# Mutating a minibinder against an S24 family peptidase from Luteibacter

Target sequence: MGNELHASRASHEQLTELLSPSSQIRRLRVLDDAMRGTICAGDIITVDTGNRDIDSGHCYLVVSEGAVRVRRLSFEGAVLSVNADSPDKTSYPDAIVAAGADDFVVLGRVIDRQGDKGL

Starting binder sequence: QFGVNFNEGFSEAFGLIDVPLIIIMYKQALEKYKKGKGKKMFERMKKILREMLKHPEDFEEEELQALRDALEDLEAQ

Folding the sequences together gives this model.
């Protein structure tokens, strides 16, 4: 789609190719406190949806138990721990996910956060 | 409250619906489904897409077309 109406309009394939790196980067406002200590409610996170390889100990956007969540993922031998950074484990319990789990999907790696400390 | 709330569990942590993210979710759900896995996620994605398309005024035309194409793809399985 050309957002300029005239001389700079590129072909659909050229626009798609030029936009691919930026289209993999999504910015989302987090509304819950699951990652309290690292990411607070109201923060804007930047997610690289082109990076779905799990690097142990880092934050990811996931679908877990039917909801989109931000969690810290770590390999624990043959299983994956899916942890909330919040100390409130009643509201935000940690989970263990077996390989090939039916209701778990990694959507991308959280690479930045922006919140009140930046003001 | 941001955005369209069509799945209480889905949208509670994020107020705004990001169509590119929905498309990524649909593609991953379809890939798992074709491998004989992820039926719950597959059905959930169909429900999400149907609900989003009930409110076309919330989306740009290119977004609507992507959502329609995604739903058609899932329903053809």

The structures and outcomes described here were predicted by a structural model and, though plausible, have not been checked by experiment.

## p.Asp69Glu

With p.Asp69Glu, the model found the variant about as likely to bind as the starting design, which remained the template, the best design so far. Asp69, in binder helix 4, had no stable target contact. The longer glutamate kept the charge and only grazed target Ser11 in a shifted pose.

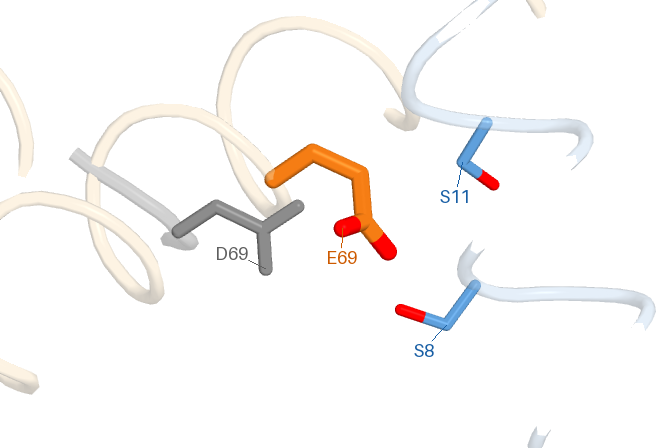
The p.Asp69Glu site, with the old side chain in gray, the new in orange, and target Ser8 and Ser11 in blue. In every panel, a dashed line is a polar contact in that particular model; the text counts only contacts that most of the models share.

## p.Ile24Trp and p.Arg44Val

Combining p.Ile24Trp with p.Arg44Val made predicted binding less likely. In the template, Ile24 of helix 2 rested against target Thr49, and Arg44 of helix 3 against target Gly66. The variant could not be placed reliably. A bulky indole may have crowded one loop, or a short valine failed to reach the other.

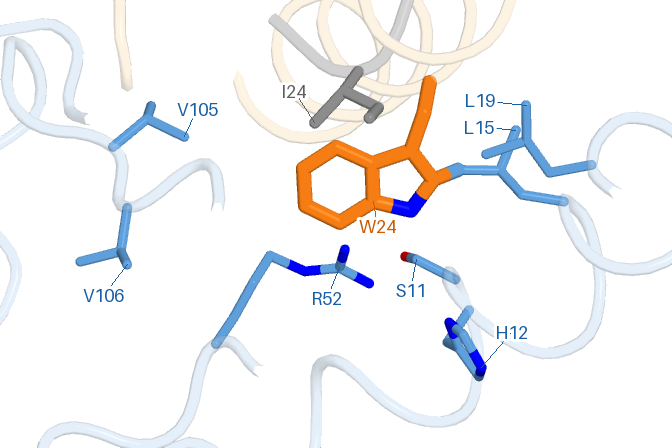
The p.Ile24Trp site with target residues including Arg52, Val105 and Val106.

## p.Phe14Tyr and p.Pro20Asp

The variant carrying p.Phe14Tyr and p.Pro20Asp was far less likely to bind, by the model. Phe14, in binder helix 1, had nestled among target Leu28, Val30, Leu61, Val68 and Val70, while Pro20 of helix 2 lay against target Arg26. No dependable pose emerged. Burying a hydroxyl among nonpolar strand residues is usually costly, although replacing the proline could also have contributed.

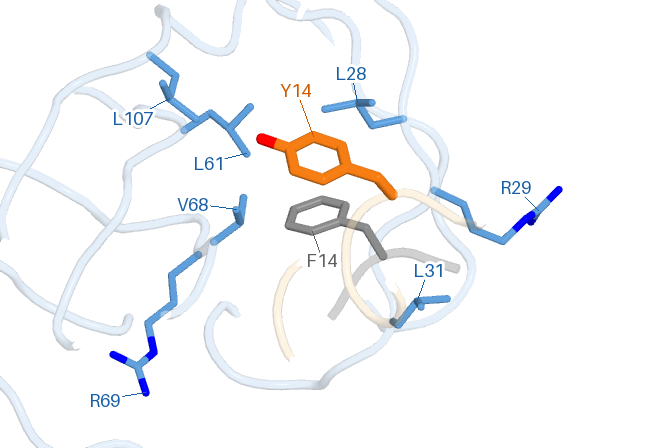
The p.Phe14Tyr site with target residues including Leu28, Leu61 and Val68.

## p.Ile24Arg and p.Lys39Leu

Together, p.Ile24Arg and p.Lys39Leu sharply lowered the modelled likelihood of binding. The binder's Ile24 had met target Thr49, whereas Lys39 of helix 3 only brushed target Asp102. The variant's placement was uncertain, but putting a charge into a packed site and removing one near an aspartate were both plausible costs.

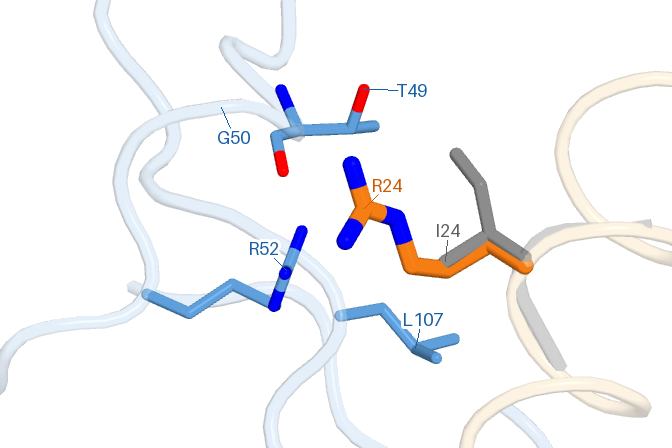
The p.Ile24Arg site with target Thr49, Gly50, Arg52 and Leu107.

## p.Ala13Lys and p.Lys32Val

After p.Ala13Lys and p.Lys32Val, the model judged binding less likely. Ala13 of binder helix 1 had shared a backbone hydrogen bond with target Leu31, and Lys32 of helix 2 had bonded to the backbone of target Ala101 and Phe104. Valine's side chain cannot donate such bonds, but without a trustworthy pose neither mutation could be singled out.

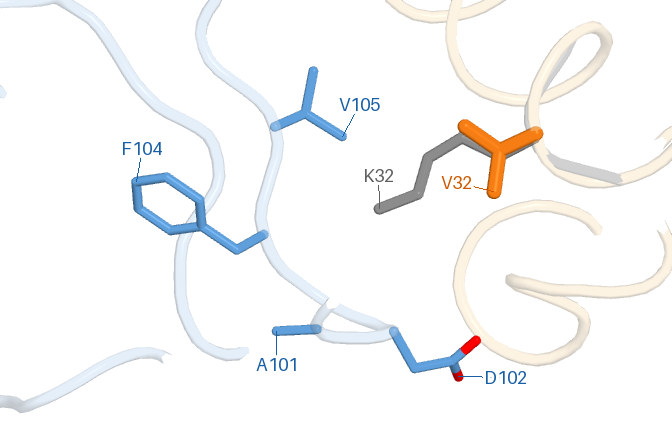
The p.Lys32Val site with target Ala101, Asp102, Phe104 and Val105.

## p.Ala13Ser and p.Pro20Arg

The mutations p.Ala13Ser and p.Pro20Arg reduced the predicted chance of binding. The template's Ala13 bonded to target Leu31 and its Pro20 leaned on target Arg26, but the variant found no convincing position. Repulsion between the new arginine and Arg26 was one possible cause.

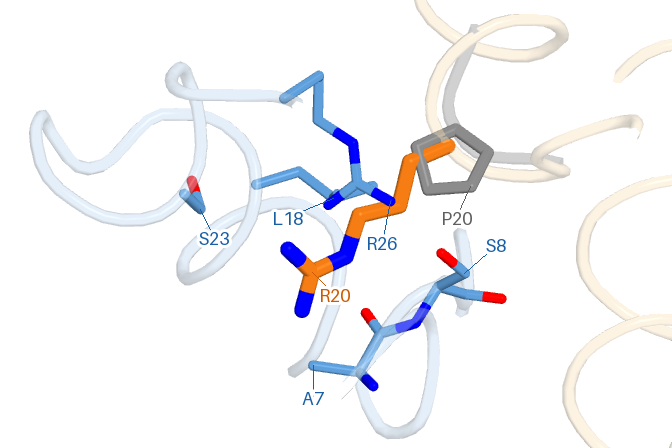
The p.Pro20Arg site with target residues including Ser23 and Arg26.

## p.Asp73Glu

The mutation p.Asp73Glu left the computed likelihood of binding essentially unchanged, so the starting design stayed the template. Neither acid at this helix 4 position held a lasting target contact. Elsewhere, binder Phe14 picked up target Arg69 without evident benefit.

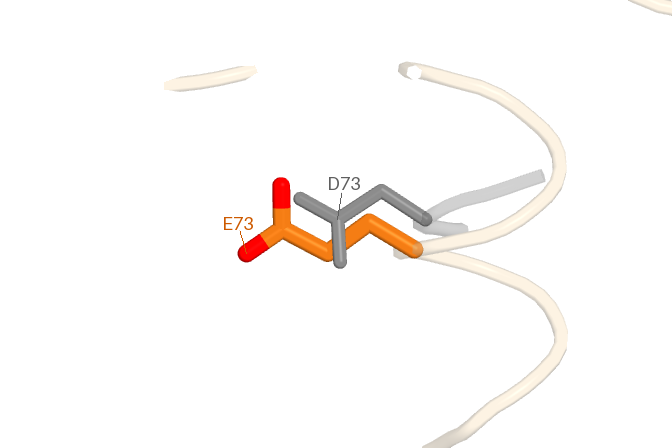
A close view of p.Asp73Glu on the binder.

## p.Gln1Ser and p.Arg44His

With p.Gln1Ser and p.Arg44His, the variant was far more likely to bind, by the model, and became the template. The binder's first residue made no steady contact in either form, and His44 only skimmed target Gly66, where arginine had packed. The pose shifted, and binder Phe14 gained target Arg69. A shorter, largely neutral residue at 44 may have let the binder settle differently, but the contacts did not explain so large a gain or show which mutation supplied it.

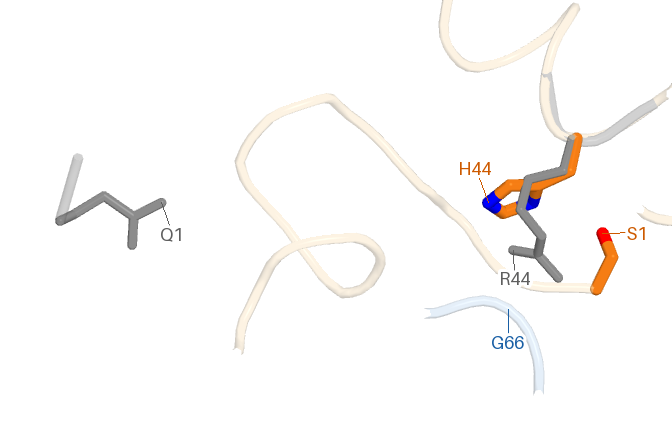
A close view of p.Gln1Ser and p.Arg44His with target Gly66.

## p.Phe2Leu and p.Phe10Leu

Introducing p.Phe2Leu and p.Phe10Leu made modelled binding much less likely. In binder helix 1, position 2 had no stable target contact before or after. Leu10 still lay against target Val68, but the pose moved and the backbone hydrogen bond between them disappeared. The aromatic rings may have helped seat this helix or support the binder's fold.

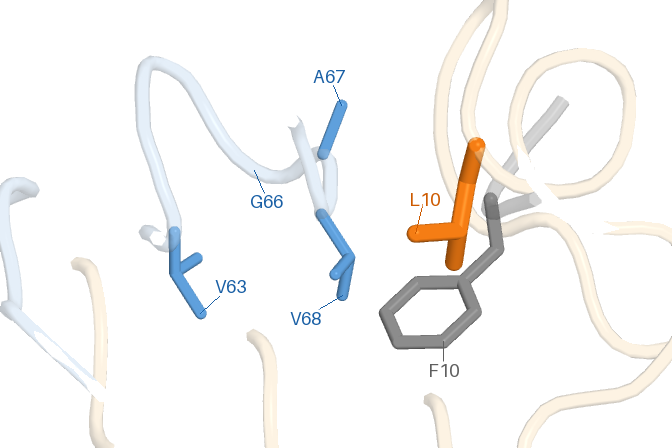
The p.Phe10Leu site with target Val63, Gly66, Ala67 and Val68.

## p.Ala13Tyr and p.Met41Trp

The pair p.Ala13Tyr and p.Met41Trp greatly reduced the predicted chance of binding. Trp41, in binder helix 3, kept methionine's contacts with target Val63 and Val105. Binder Tyr13, however, lost alanine's bond to target Leu31 and its contact with Asp32. In the altered pose, binder Phe14 also left target Leu28, Val30 and Leu61, suggesting that added bulk had pried helix 1 away.

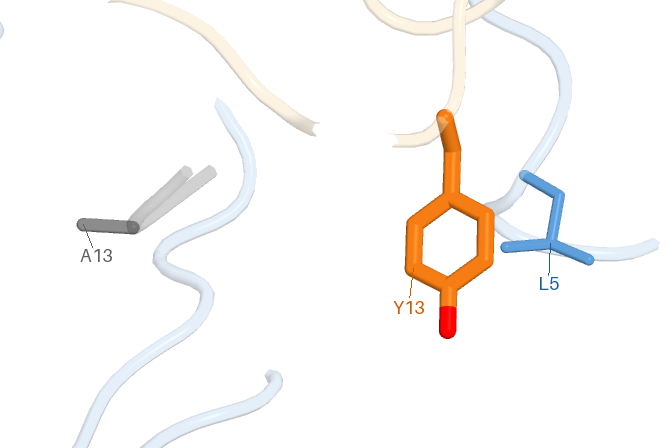
The p.Ala13Tyr site with target Leu5.

## p.Asp18Glu and p.Ile24Asn

With p.Asp18Glu and p.Ile24Asn, binding was computed to be less likely. Asp18, in a binder loop, had formed a salt bridge with target Arg26; glutamate merely grazed Arg26 and Arg27. Binder Asn24 replaced packing against target Thr49 with faint contacts to Thr49 and Leu107. The shifted pose added hydrogen bonds to target Asp102 and Gly66, which apparently did not compensate.

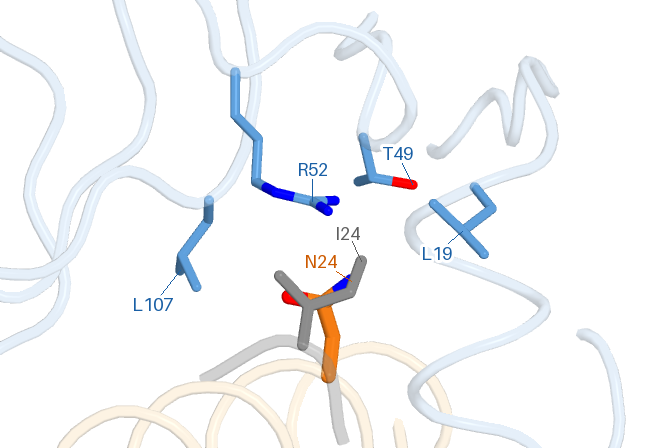
The p.Ile24Asn site with target Leu19, Thr49, Arg52 and Leu107.

## p.Ile17Val

On its own, p.Ile17Val left the design far less likely to bind in the model. Neither residue at this binder loop position touched the target consistently, so the contacts offered no explanation. The extra carbon may have supported the loop's shape.

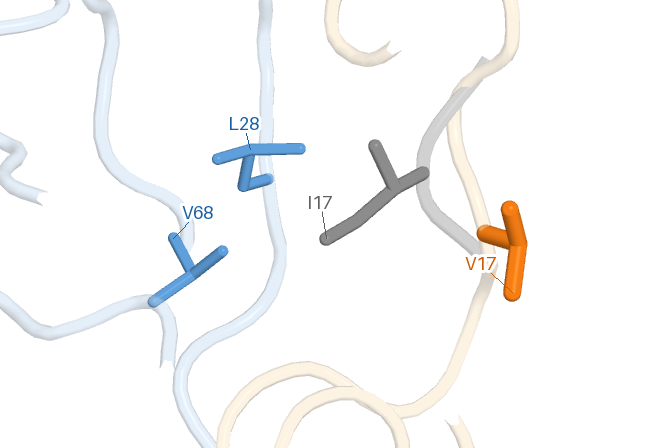
The p.Ile17Val site with target Leu28 and Val68.

## p.Met41Phe and p.Asp69Glu

Pairing p.Met41Phe with p.Asp69Glu made predicted binding more likely, and both entered the template. Binder Phe41 covered target Val63 and Val105, as methionine had, while Glu69 brushed target Leu15. Binder Leu21 also gained target Arg26. Because p.Asp69Glu alone had been neutral, albeit on an earlier template, a rigid ring fitting against the valines was the likelier cause.

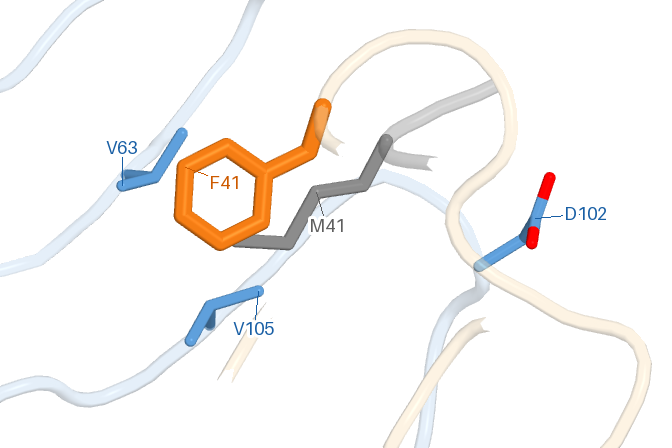
The p.Met41Phe site with target Val63, Asp102 and Val105.

## p.Glu12Lys

The p.Glu12Lys variant was more likely to bind, by the model, and took over as the template. Glu12 of binder helix 1 had lightly touched target Leu31; lysine grazed both Leu31 and Asp32. Reversing the charge near that aspartate plausibly turned repulsion into attraction. Binder Phe6, Asp18 and Leu21 gained packing against target Val68, Leu28 and Leu61, respectively, while backbone bonds to target Val68 and Arg29 were lost, as was Leu21's contact with target Arg26.

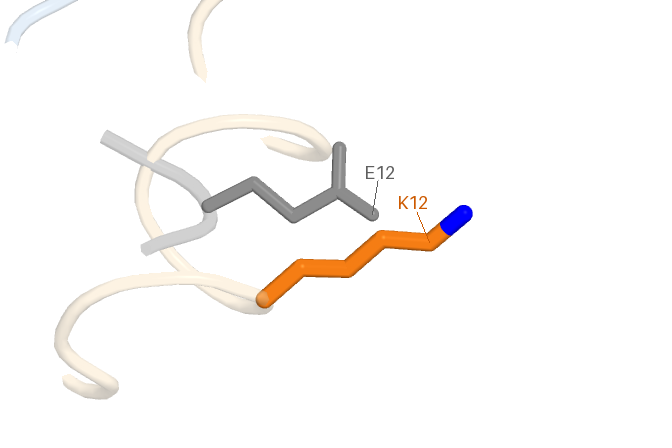
A close view of p.Glu12Lys on the binder.

## p.Lys12Met

After p.Lys12Met, the modelled chance of binding fell steeply. Binder Met12 still skimmed target Leu31 but no longer reached Asp32. Methionine is similar to lysine in size but uncharged, which supported a role for the positive charge, though such light contacts hardly explained the size of the fall.

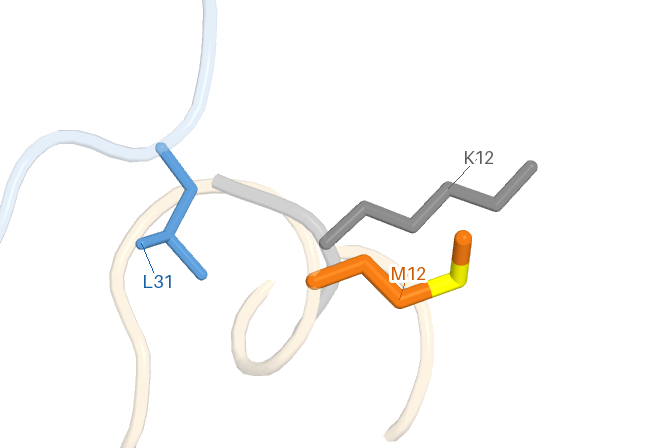
The p.Lys12Met site with target Leu31.

## p.Ile24Arg and p.Lys40Phe

With p.Ile24Arg and p.Lys40Phe, the model rated binding far less likely. The template's Ile24 lay against target Arg26 and Thr49, and Lys40 of helix 3 against target Asp102 and Asp103, its backbone bonding to Asp102. The variant had no reliable pose. It may have suffered both from placing arginine near arginine and from removing a positive charge beside an acidic loop.

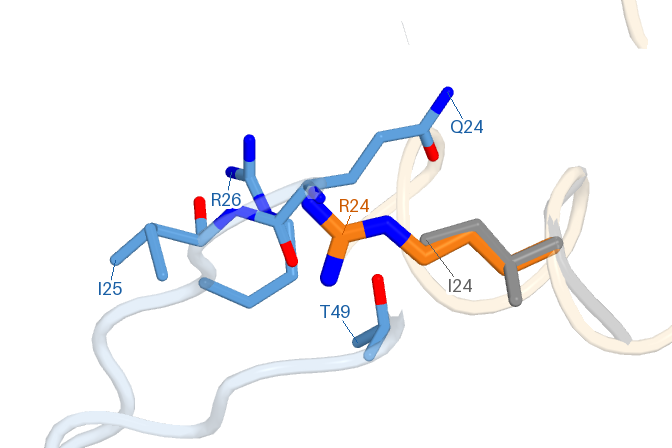
The p.Ile24Arg site with target Gln24, Ile25, Arg26 and Thr49.

## p.Phe14Leu and p.His44Lys

The combination of p.Phe14Leu and p.His44Lys lowered the computed likelihood of binding. In a shifted pose, binder Leu14 retained target Val30 and Val68 but lost Leu28, Leu61, Arg69 and Val70. Binder Lys44 kept histidine's hydrogen bond to the backbone of target Gly66, without the packing. Leucine was probably too small for the patch, although its effect was not isolated.

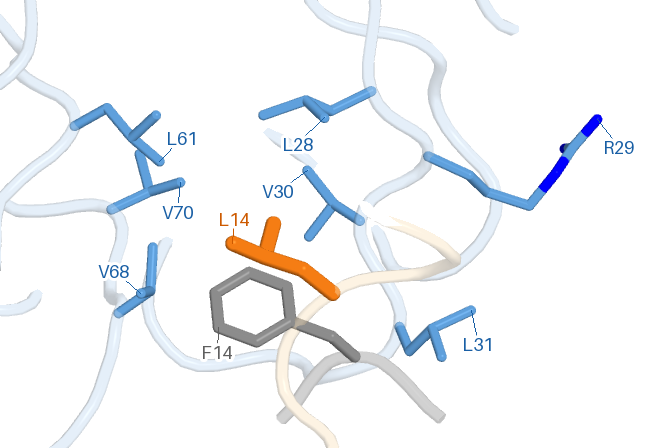
The p.Phe14Leu site with target residues including Leu28, Val30, Leu61, Val68 and Val70.

## p.His44Leu

With p.His44Leu, predicted binding was about as likely as before, and the template kept histidine. Binder Leu44 rested on target Gly66 without the hydrogen bond. As the pose moved, backbone bonds to target Val68 and Arg29 returned while some packing was lost. The bond to Gly66 therefore seemed replaceable.

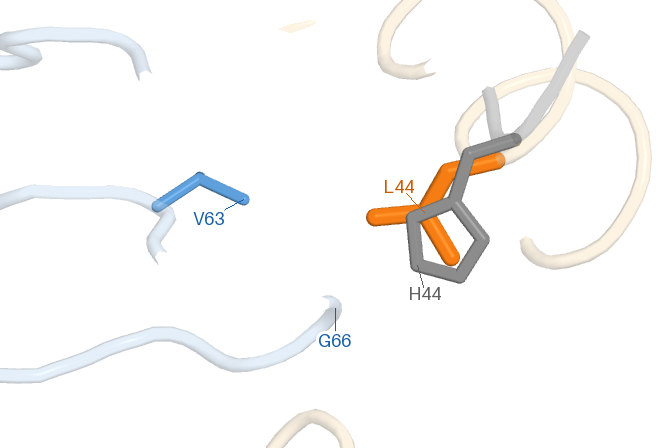
The p.His44Leu site with target Val63 and Gly66.

## p.Met25Glu

The mutation p.Met25Glu made binding far less likely, according to the model. Met25 of binder helix 2 had lain across target Val68 and Leu107, and the variant could not be positioned with confidence. Burying a carboxylate against these nonpolar side chains was the probable penalty.

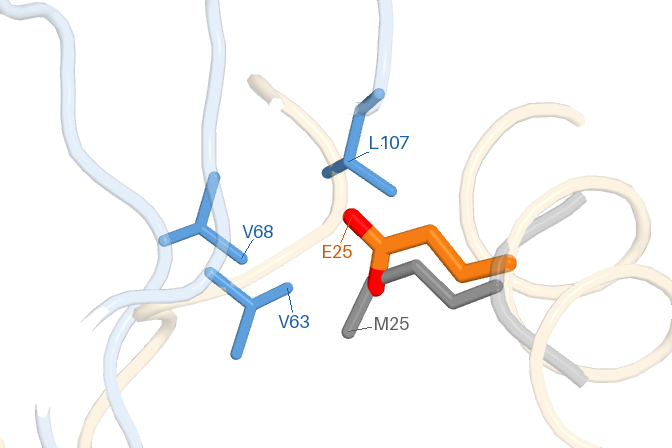
The p.Met25Glu site with target Val63, Val68 and Leu107.

## p.Gln1Ser, p.Glu12Lys, p.Met41Phe, p.Arg44His and p.Asp69Glu

The best design overall carried these five mutations. It had a confidently predicted interface and was far more likely to bind than the starting design, by the model.

Final binder sequence: SFGVNFNEGFSKAFGLIDVPLIIIMYKQALEKYKKGKGKKFFEHMKKILREMLKHPEDFEEEELQALREALEDLEAQ

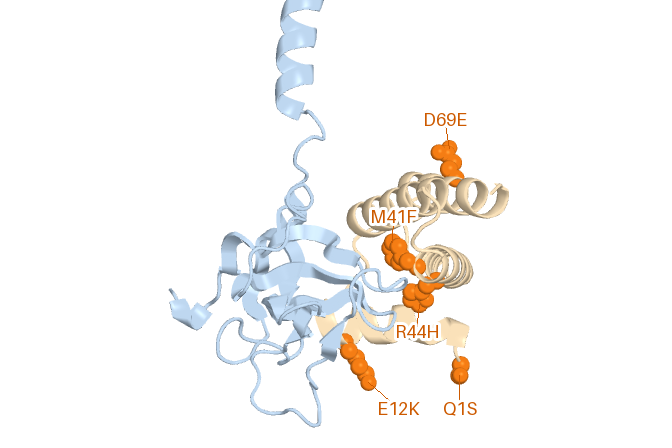
The final complex, with the target in pale blue, the binder in pale orange and the mutated side chains as orange spheres.

The predictions favored a binder that covered the target's strands with nonpolar side chains. Binder Phe14 spanned the patch around target Leu28, Val30, Leu61 and Val70. Phe6, Phe10 and Met25 converged on target Val68, Leu21 met target Leu61, and Phe41 covered target Val63 and Val105. Around this core, the model favored complementary charges: aspartate at binder position 18 for target Arg26, lysine at 12 near target Asp32, and possibly lysine at 40 beside target Asp102 and Asp103.

The predictions also favored keeping the binder's Ile17 and accepted histidine or leucine at 44. Small Ala13 and nonpolar Pro20 and Ile24 appeared worth retaining, although they were changed only in paired mutations. The changes to avoid were polar or charged groups in the core, a smaller side chain at 14, extra bulk at 13 and loss of the positive charge at 12.